# A helical minibinder against a B3 domain-containing protein

A tryptophan on a strand marks this site on the B3 domain-containing protein At2g31720-like from Gastrolobium bilobum. Around it lie a methionine, an isoleucine and loops rich in arginine and lysine. A 92-residue minibinder is varied here by scripted swaps, each variant being built on the running best and compared with it. All structures are models, and all effects on binding are predicted from them rather than measured.

Target sequence: MLDDDEEWRPTPSSLNNKKSRKTTKNNASSSSSPPTPSPPQSSPTPPVLPEEFKNHMRELNGGGSEMQFVMSKNLSKTDVSAKHNRLSMPQSEICCDFLTEAEKATLHEREGRLLRGVEVKVLDPSFREHTLILKRWEMTSTSIYSLNKEWKSVVSQNRLQEGDQLQIWSCRVDAQLFLLLNKLI

Starting binder: NSPLTEKEYNDLLYFLKKLLEKFKKNEDYDEIYDRLYKYLRRIGPKRAKPTLEQLYDQQPDPAIKEIISFFIDIVDDEDDDDDDEFLFEEEQ

Initially, binder F23 rests against target W137, M139 and I144. The binder's helix 2 lies along target K77, T78, K83 and H84, while its helices 3 and 4 meet target R110 and R113.

## The flanks of the site

K24T + R41W leaves predicted affinity about the same, and neither swap is kept. On binder helix 1, T24 forms a backbone hydrogen bond to target S141, which lysine only grazed. W41 removes a positive charge beside target K83 but packs little against it, so gains and losses may cancel.

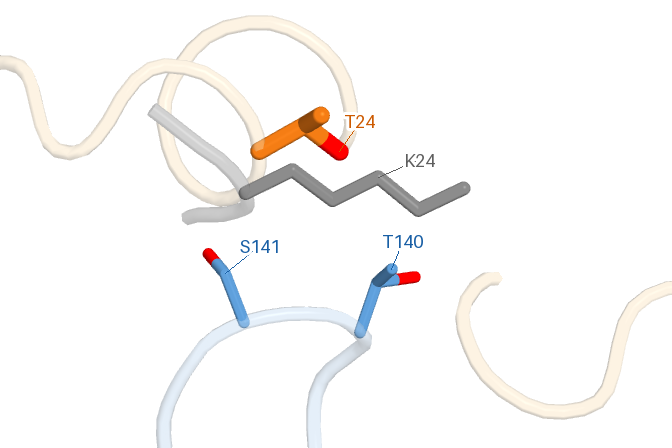
K24T near target T140 and S141, with the old side chain gray, the new one orange and target residues blue. Dashes in these pictures mark polar contacts in a single prediction; a bond that most other predictions lack is treated as absent in the text.

Y37D + K38R is disfavored by the calculation and dropped. Binder Y37 had packed against target K83 and H84, a surface that a short aspartate probably cannot cover, and arginine keeps the like charge beside target K77. The variant has no reliable pose to confirm this reading.

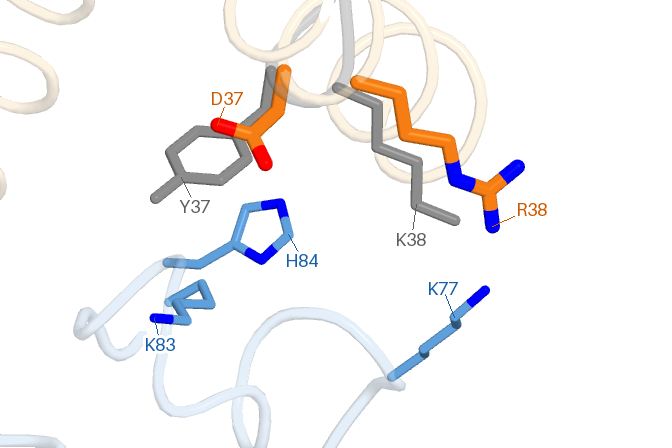
Y37D + K38R laid onto the earlier pose, with target K77, K83 and H84.

With F23Q + E53D + Y56H + F86M, predicted affinity is lower, and the running best stands. Again the model cannot place the binder reliably. A polar glutamine plausibly suits the target's hydrophobic patch less than F23 does, but the swaps at 53 and 56 also alter the residues touching target R113.

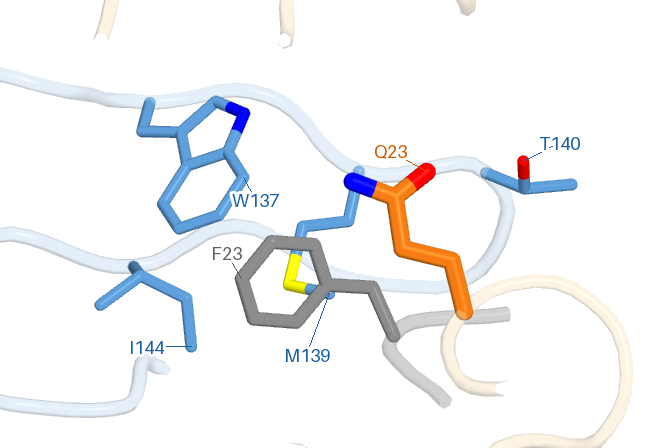
F23Q beside target W137, M139, T140 and I144.

The predicted effect of D30R + D34P + R41M + D73N is negative, so it is discarded. Binder D30, D34 and D73 had formed salt bridges with target R86, K77 and K135, respectively. Removing these acids and putting proline into helix 2 are both plausible causes, though the pose is too uncertain to tell.

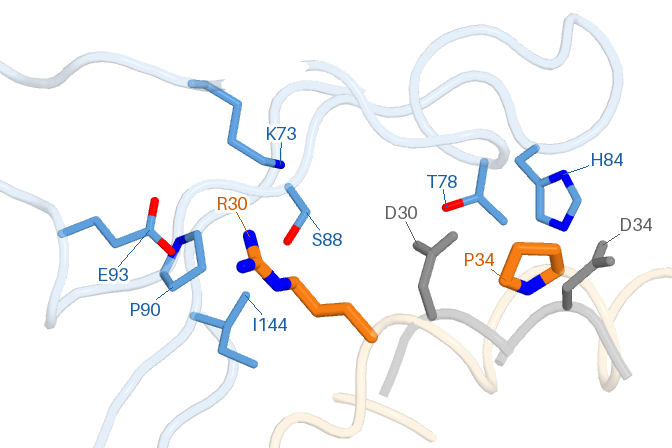
D30R + D34P laid onto the earlier pose, near target T78, H84 and S88.

## Target R110 and the face of binder helix 2

F15Y + E66N increases predicted affinity and becomes the running best. On binder helix 4, N66 trades glutamate's salt bridge with target R110 for a hydrogen bond, and retains the bond to the target's E138 backbone. A neutral amide thus seems adequate here. Binder Y15 makes no stable contact, but its contribution cannot be separated.

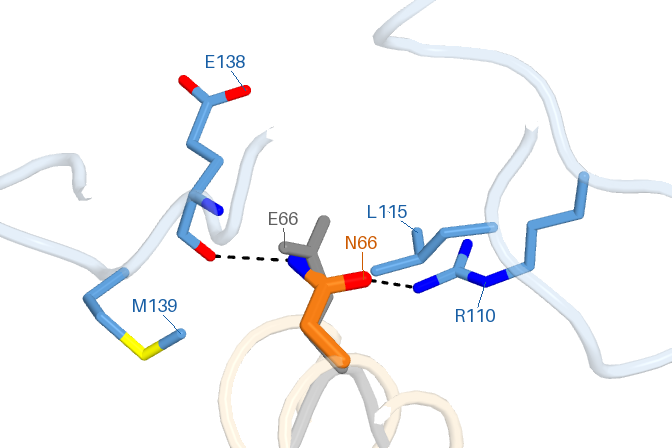
E66N among target R110, L115, E138 and M139.

For Y33F + Y37R + E90Y, the modelled interaction gets weaker, and the swaps are left behind. Binder Y33 had packed against target T78, H84, R86 and W137, whereas F33 keeps only H84 in a shifted pose. R37 brings positive charge to target K83 just as Y90 gives up a salt bridge with it, probably a poor combination.

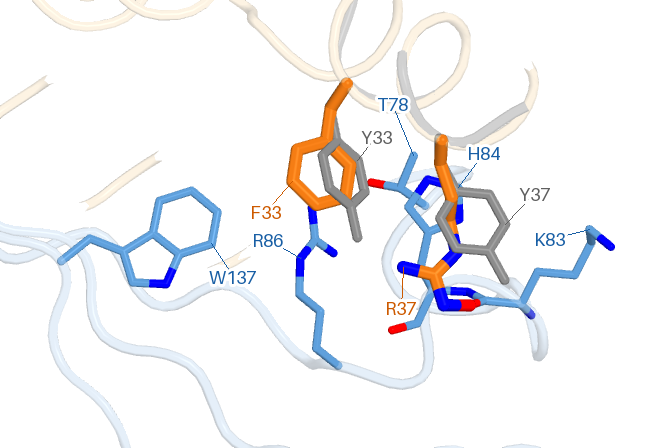
Y33F + Y37R with target T78, K83, H84, R86 and W137.

N26G + L36S + Y37F + R42K is favored by the calculation and carried forward. Binder F37 still packs against target K83 and H84 without tyrosine's hydrogen bond, suggesting that the ring matters more than the hydroxyl. The other new residues make no lasting contact, but the pose moves and binder D73 gains packing against target W137.

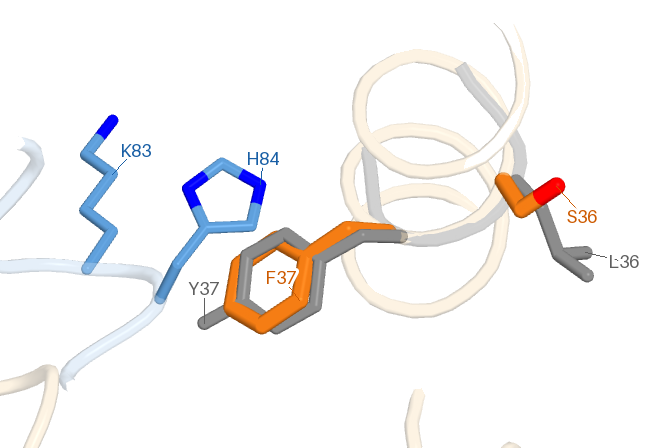
Y37F + L36S, with target K83 and H84.

Predicted affinity decreases sharply with N10P + K17I + Y29A + D30Q, which is rejected. Binder A29 loses tyrosine's hydrogen bond to target S88 and its packing on I144, touching M139 instead. Binder Q30 loses the hydrogen bonds to target S76 and T78, and binder F23 leaves M139 and I144. These neighbors probably anchor the binder together, although proline may also disturb helix 1.

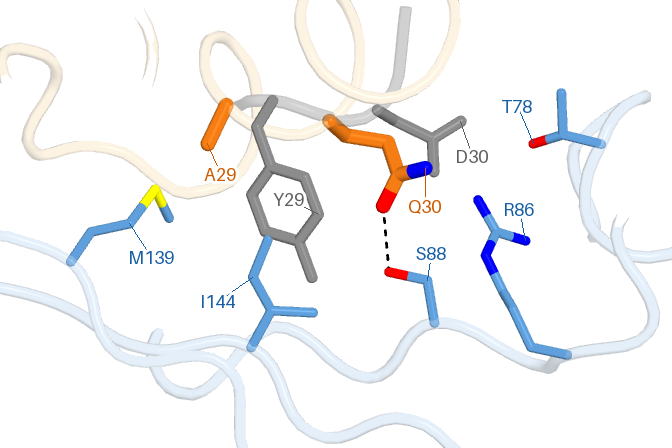
D30Q + Y29A near target T78, R86, S88, M139 and I144.

## The binder's periphery and helices 3 and 4

E6I + Y9S + K65E + D81K lowers predicted affinity and is not retained. Binder D81 had touched target K83, and the lysine replacing it does not, perhaps through charge repulsion. Binder position 65 loses a faint contact with target R110, while the helix 1 swaps lie off the interface.

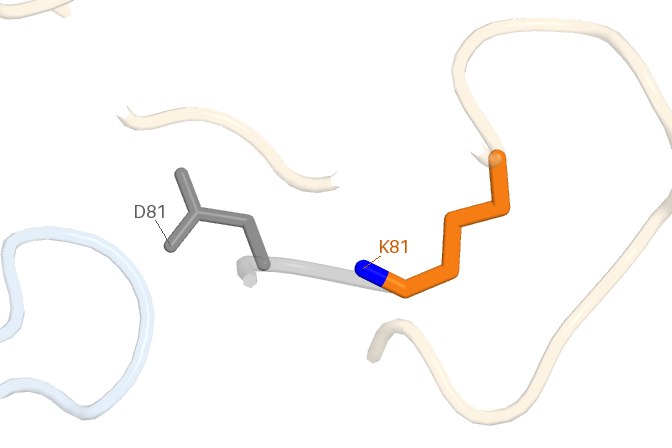
D81K, with no target residue close enough to be drawn.

The calculation disfavors Y9W + F23M + N66D + D73H, leaving the running best in place. Binder M23 still covers the hydrophobic patch, and D66 restores a salt bridge to target R110. However, H73 gives up the salt bridge with target K135 and the packing on W137, losses that may outweigh the added contacts.

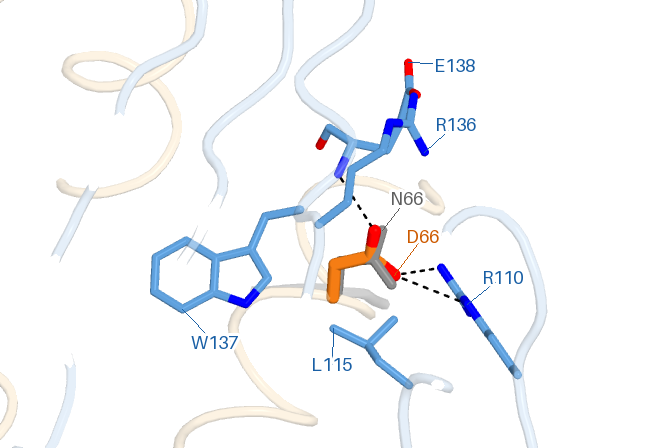
N66D among target R110, L115, W137 and E138.

With Y56F + E91D, the modelled interaction gets stronger, and both swaps are adopted. On binder helix 3, tyrosine had hydrogen-bonded to target R110 and packed against R113, while phenylalanine packs against both. Arginine's flat charged group and hydrocarbon stem suit an aromatic ring, which may explain the gain. Binder D91 has no consistent contact.

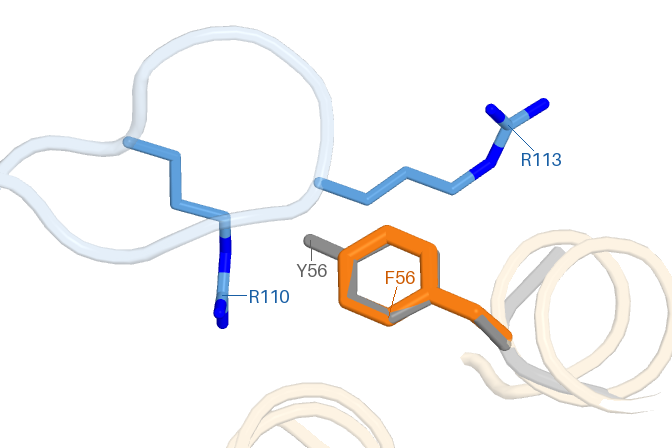
Y56F beside target R110 and R113.

E31M + K65R + F86T has a negative predicted effect and is set aside. None of the new side chains holds a contact, so the cause appears indirect. In the shifted pose, binder F23 leaves target I144, and binder Y29 and D30 lose their hydrogen bonds to target S88 and T78.

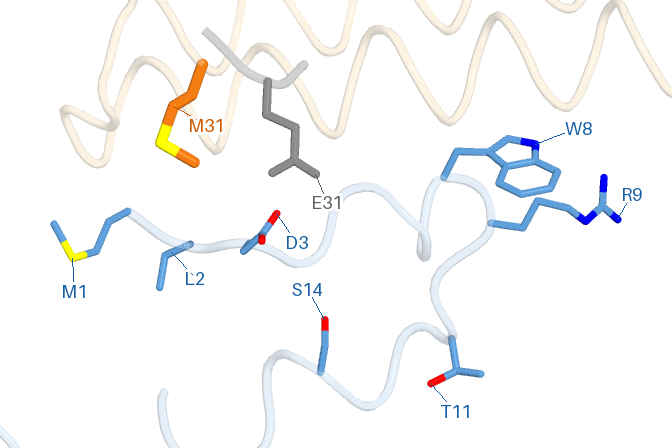
E31M with target N-terminal residues including M1, W8 and R9.

Predicted affinity is lower for E53M + A63D, and the pair is not kept. Binder M53 exchanges a salt bridge with target R113 for a backbone hydrogen bond, still packing against it. On helix 4, D63 keeps alanine's contact with target M139 and adds hydrogen bonds to T140, but binder Y29 loses its bond to target S88.

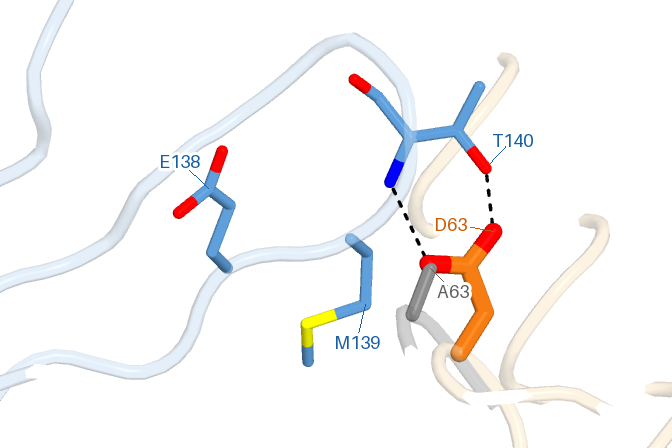
A63D beside target E138, M139 and T140.

E53M + D76Q + D81E gives higher predicted affinity and takes over as the running best. Binder M53 behaves as before, so it is compatible with a gain. Q76 packs against target L114, which aspartate only brushed, perhaps because a longer, neutral side chain suits leucine. Binder E81 has no regular partner, while binder F23 gains a backbone hydrogen bond to target T142.

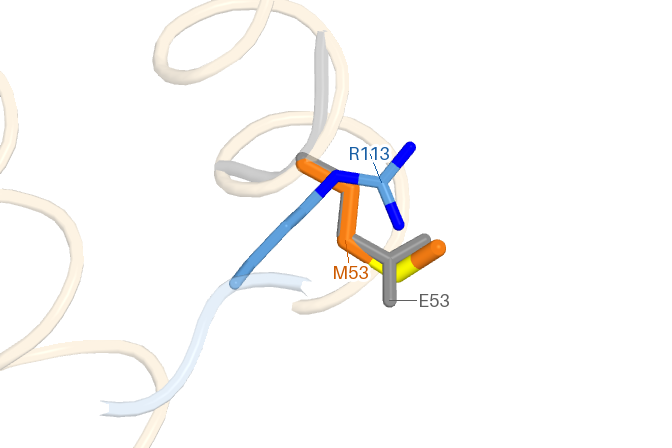
E53M against target R113.

## The target's M139 loop and N-terminal tryptophan

R35L + A63D weakens the modelled interaction and is discarded. Binder position 35 is off the interface with either residue. D63 again bonds to target T140, but binder F23 loses its bond to target T142, hinting that the aspartate is accommodated at a cost elsewhere.

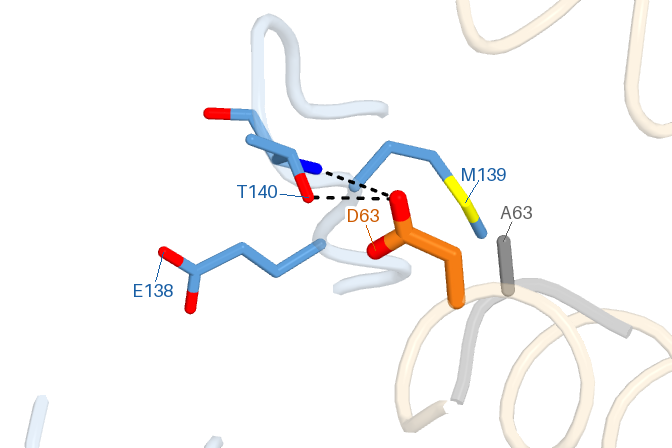
A63D with target E138, M139 and T140.

For L16I + F37Y + K65S + I72K, predicted affinity is much lower, and the running best is retained. Binder I16 loses leucine's contact with target W8, which moves to other helix 1 residues. Y37 packs only against target H84, and K72 gives up isoleucine's packing on target R113 and L114. A positive charge beside R113 is a plausible liability, but no swap is tested alone.

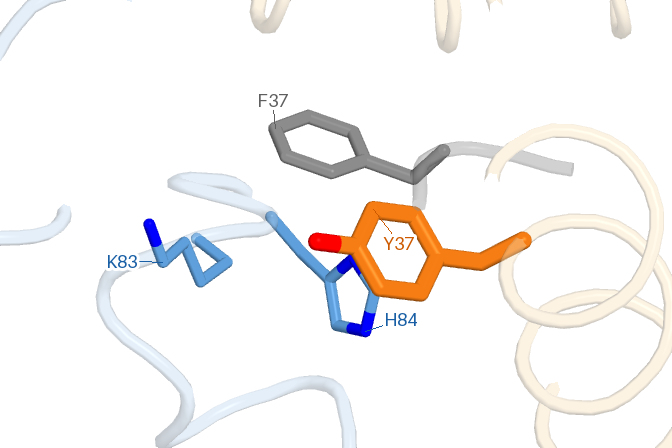
F37Y beside target K83 and H84.

D11E + A63D has an essentially neutral predicted effect and is not adopted. Binder E11 makes no stable contact. D63 bonds to target T140 and binder L20 gains packing on M139, perhaps offsetting the loss of binder D34's salt bridge to target K77 and F23's bond to T142.

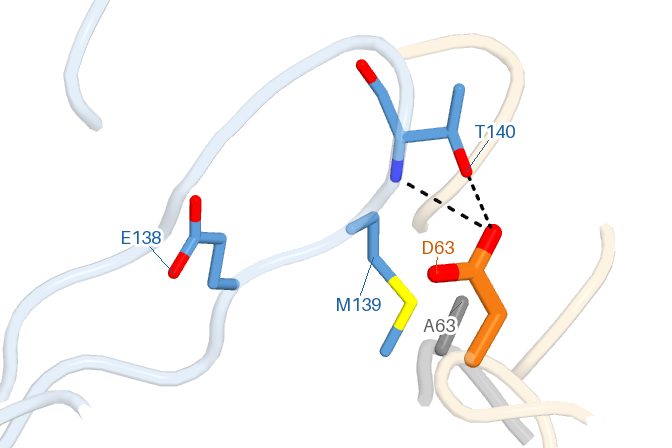
A63D near target E138, M139 and T140.

Predicted affinity decreases with A63D + I67M + F86L, so these swaps are dropped. Binder M67 packs against target M139 more fully than isoleucine, D63 bonds to T140, and L86 stays clear. Yet binder Y29 and D30 lose their bonds to target S88 and T78, suggesting that local gains displace established contacts.

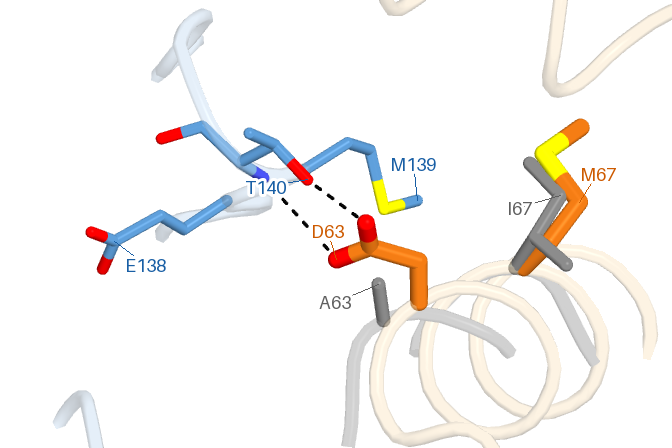
A63D + I67M with target E138, M139 and T140.

## The assembled interface

The best design overall carries F15Y + N26G + L36S + Y37F + R42K + E53M + Y56F + E66N + D76Q + D81E + E91D. Its predicted affinity is far higher than that of the starting binder, and its interface is modelled with confidence.

Final binder: NSPLTEKEYNDLLYYLKKLLEKFKKGEDYDEIYDRSFKYLRKIGPKRAKPTLMQLFDQQPDPAIKNIISFFIDIVQDEDDEDDDEFLFEEDQ

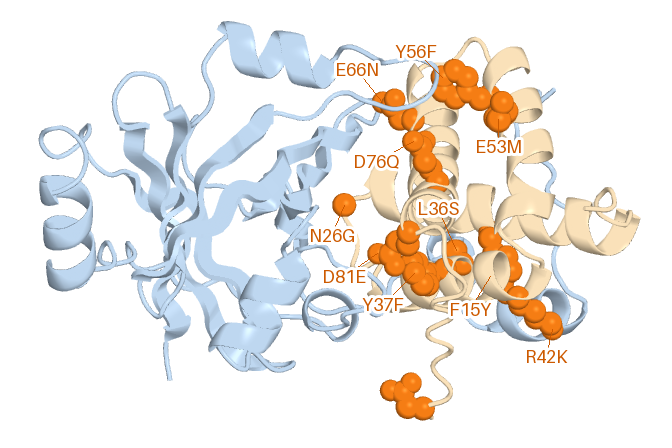
The final complex, with the target pale blue, the binder pale orange and side chains that differ from the start as orange spheres.

Because the swaps come in groups, the preferences of individual positions are inferences. The predictions favor aromatic binder residues over the target's hydrophobic patch and the stems of its basic side chains: F23 and Y29 at I144, Y33 and F37 at H84, and F56 at R110 and R113. Binder L16 covers target W8, F70 covers W137, and I72 and Q76 meet L114.

They also favor keeping binder D30 for hydrogen bonds to target S76 and T78, and D34, D57 and D73 for salt bridges to target K77, R113 and K135. Not every basic residue needs an acid, since neutral M53 and N66 serve in the best design.

The calculations argue against stripping the side chains at binder 29 and 30, placing proline in helices, or adding positive charge near target K83 and R113. They favor leaving binder 63 as alanine, because the extra hydrogen bonds of aspartate never accompany a predicted gain.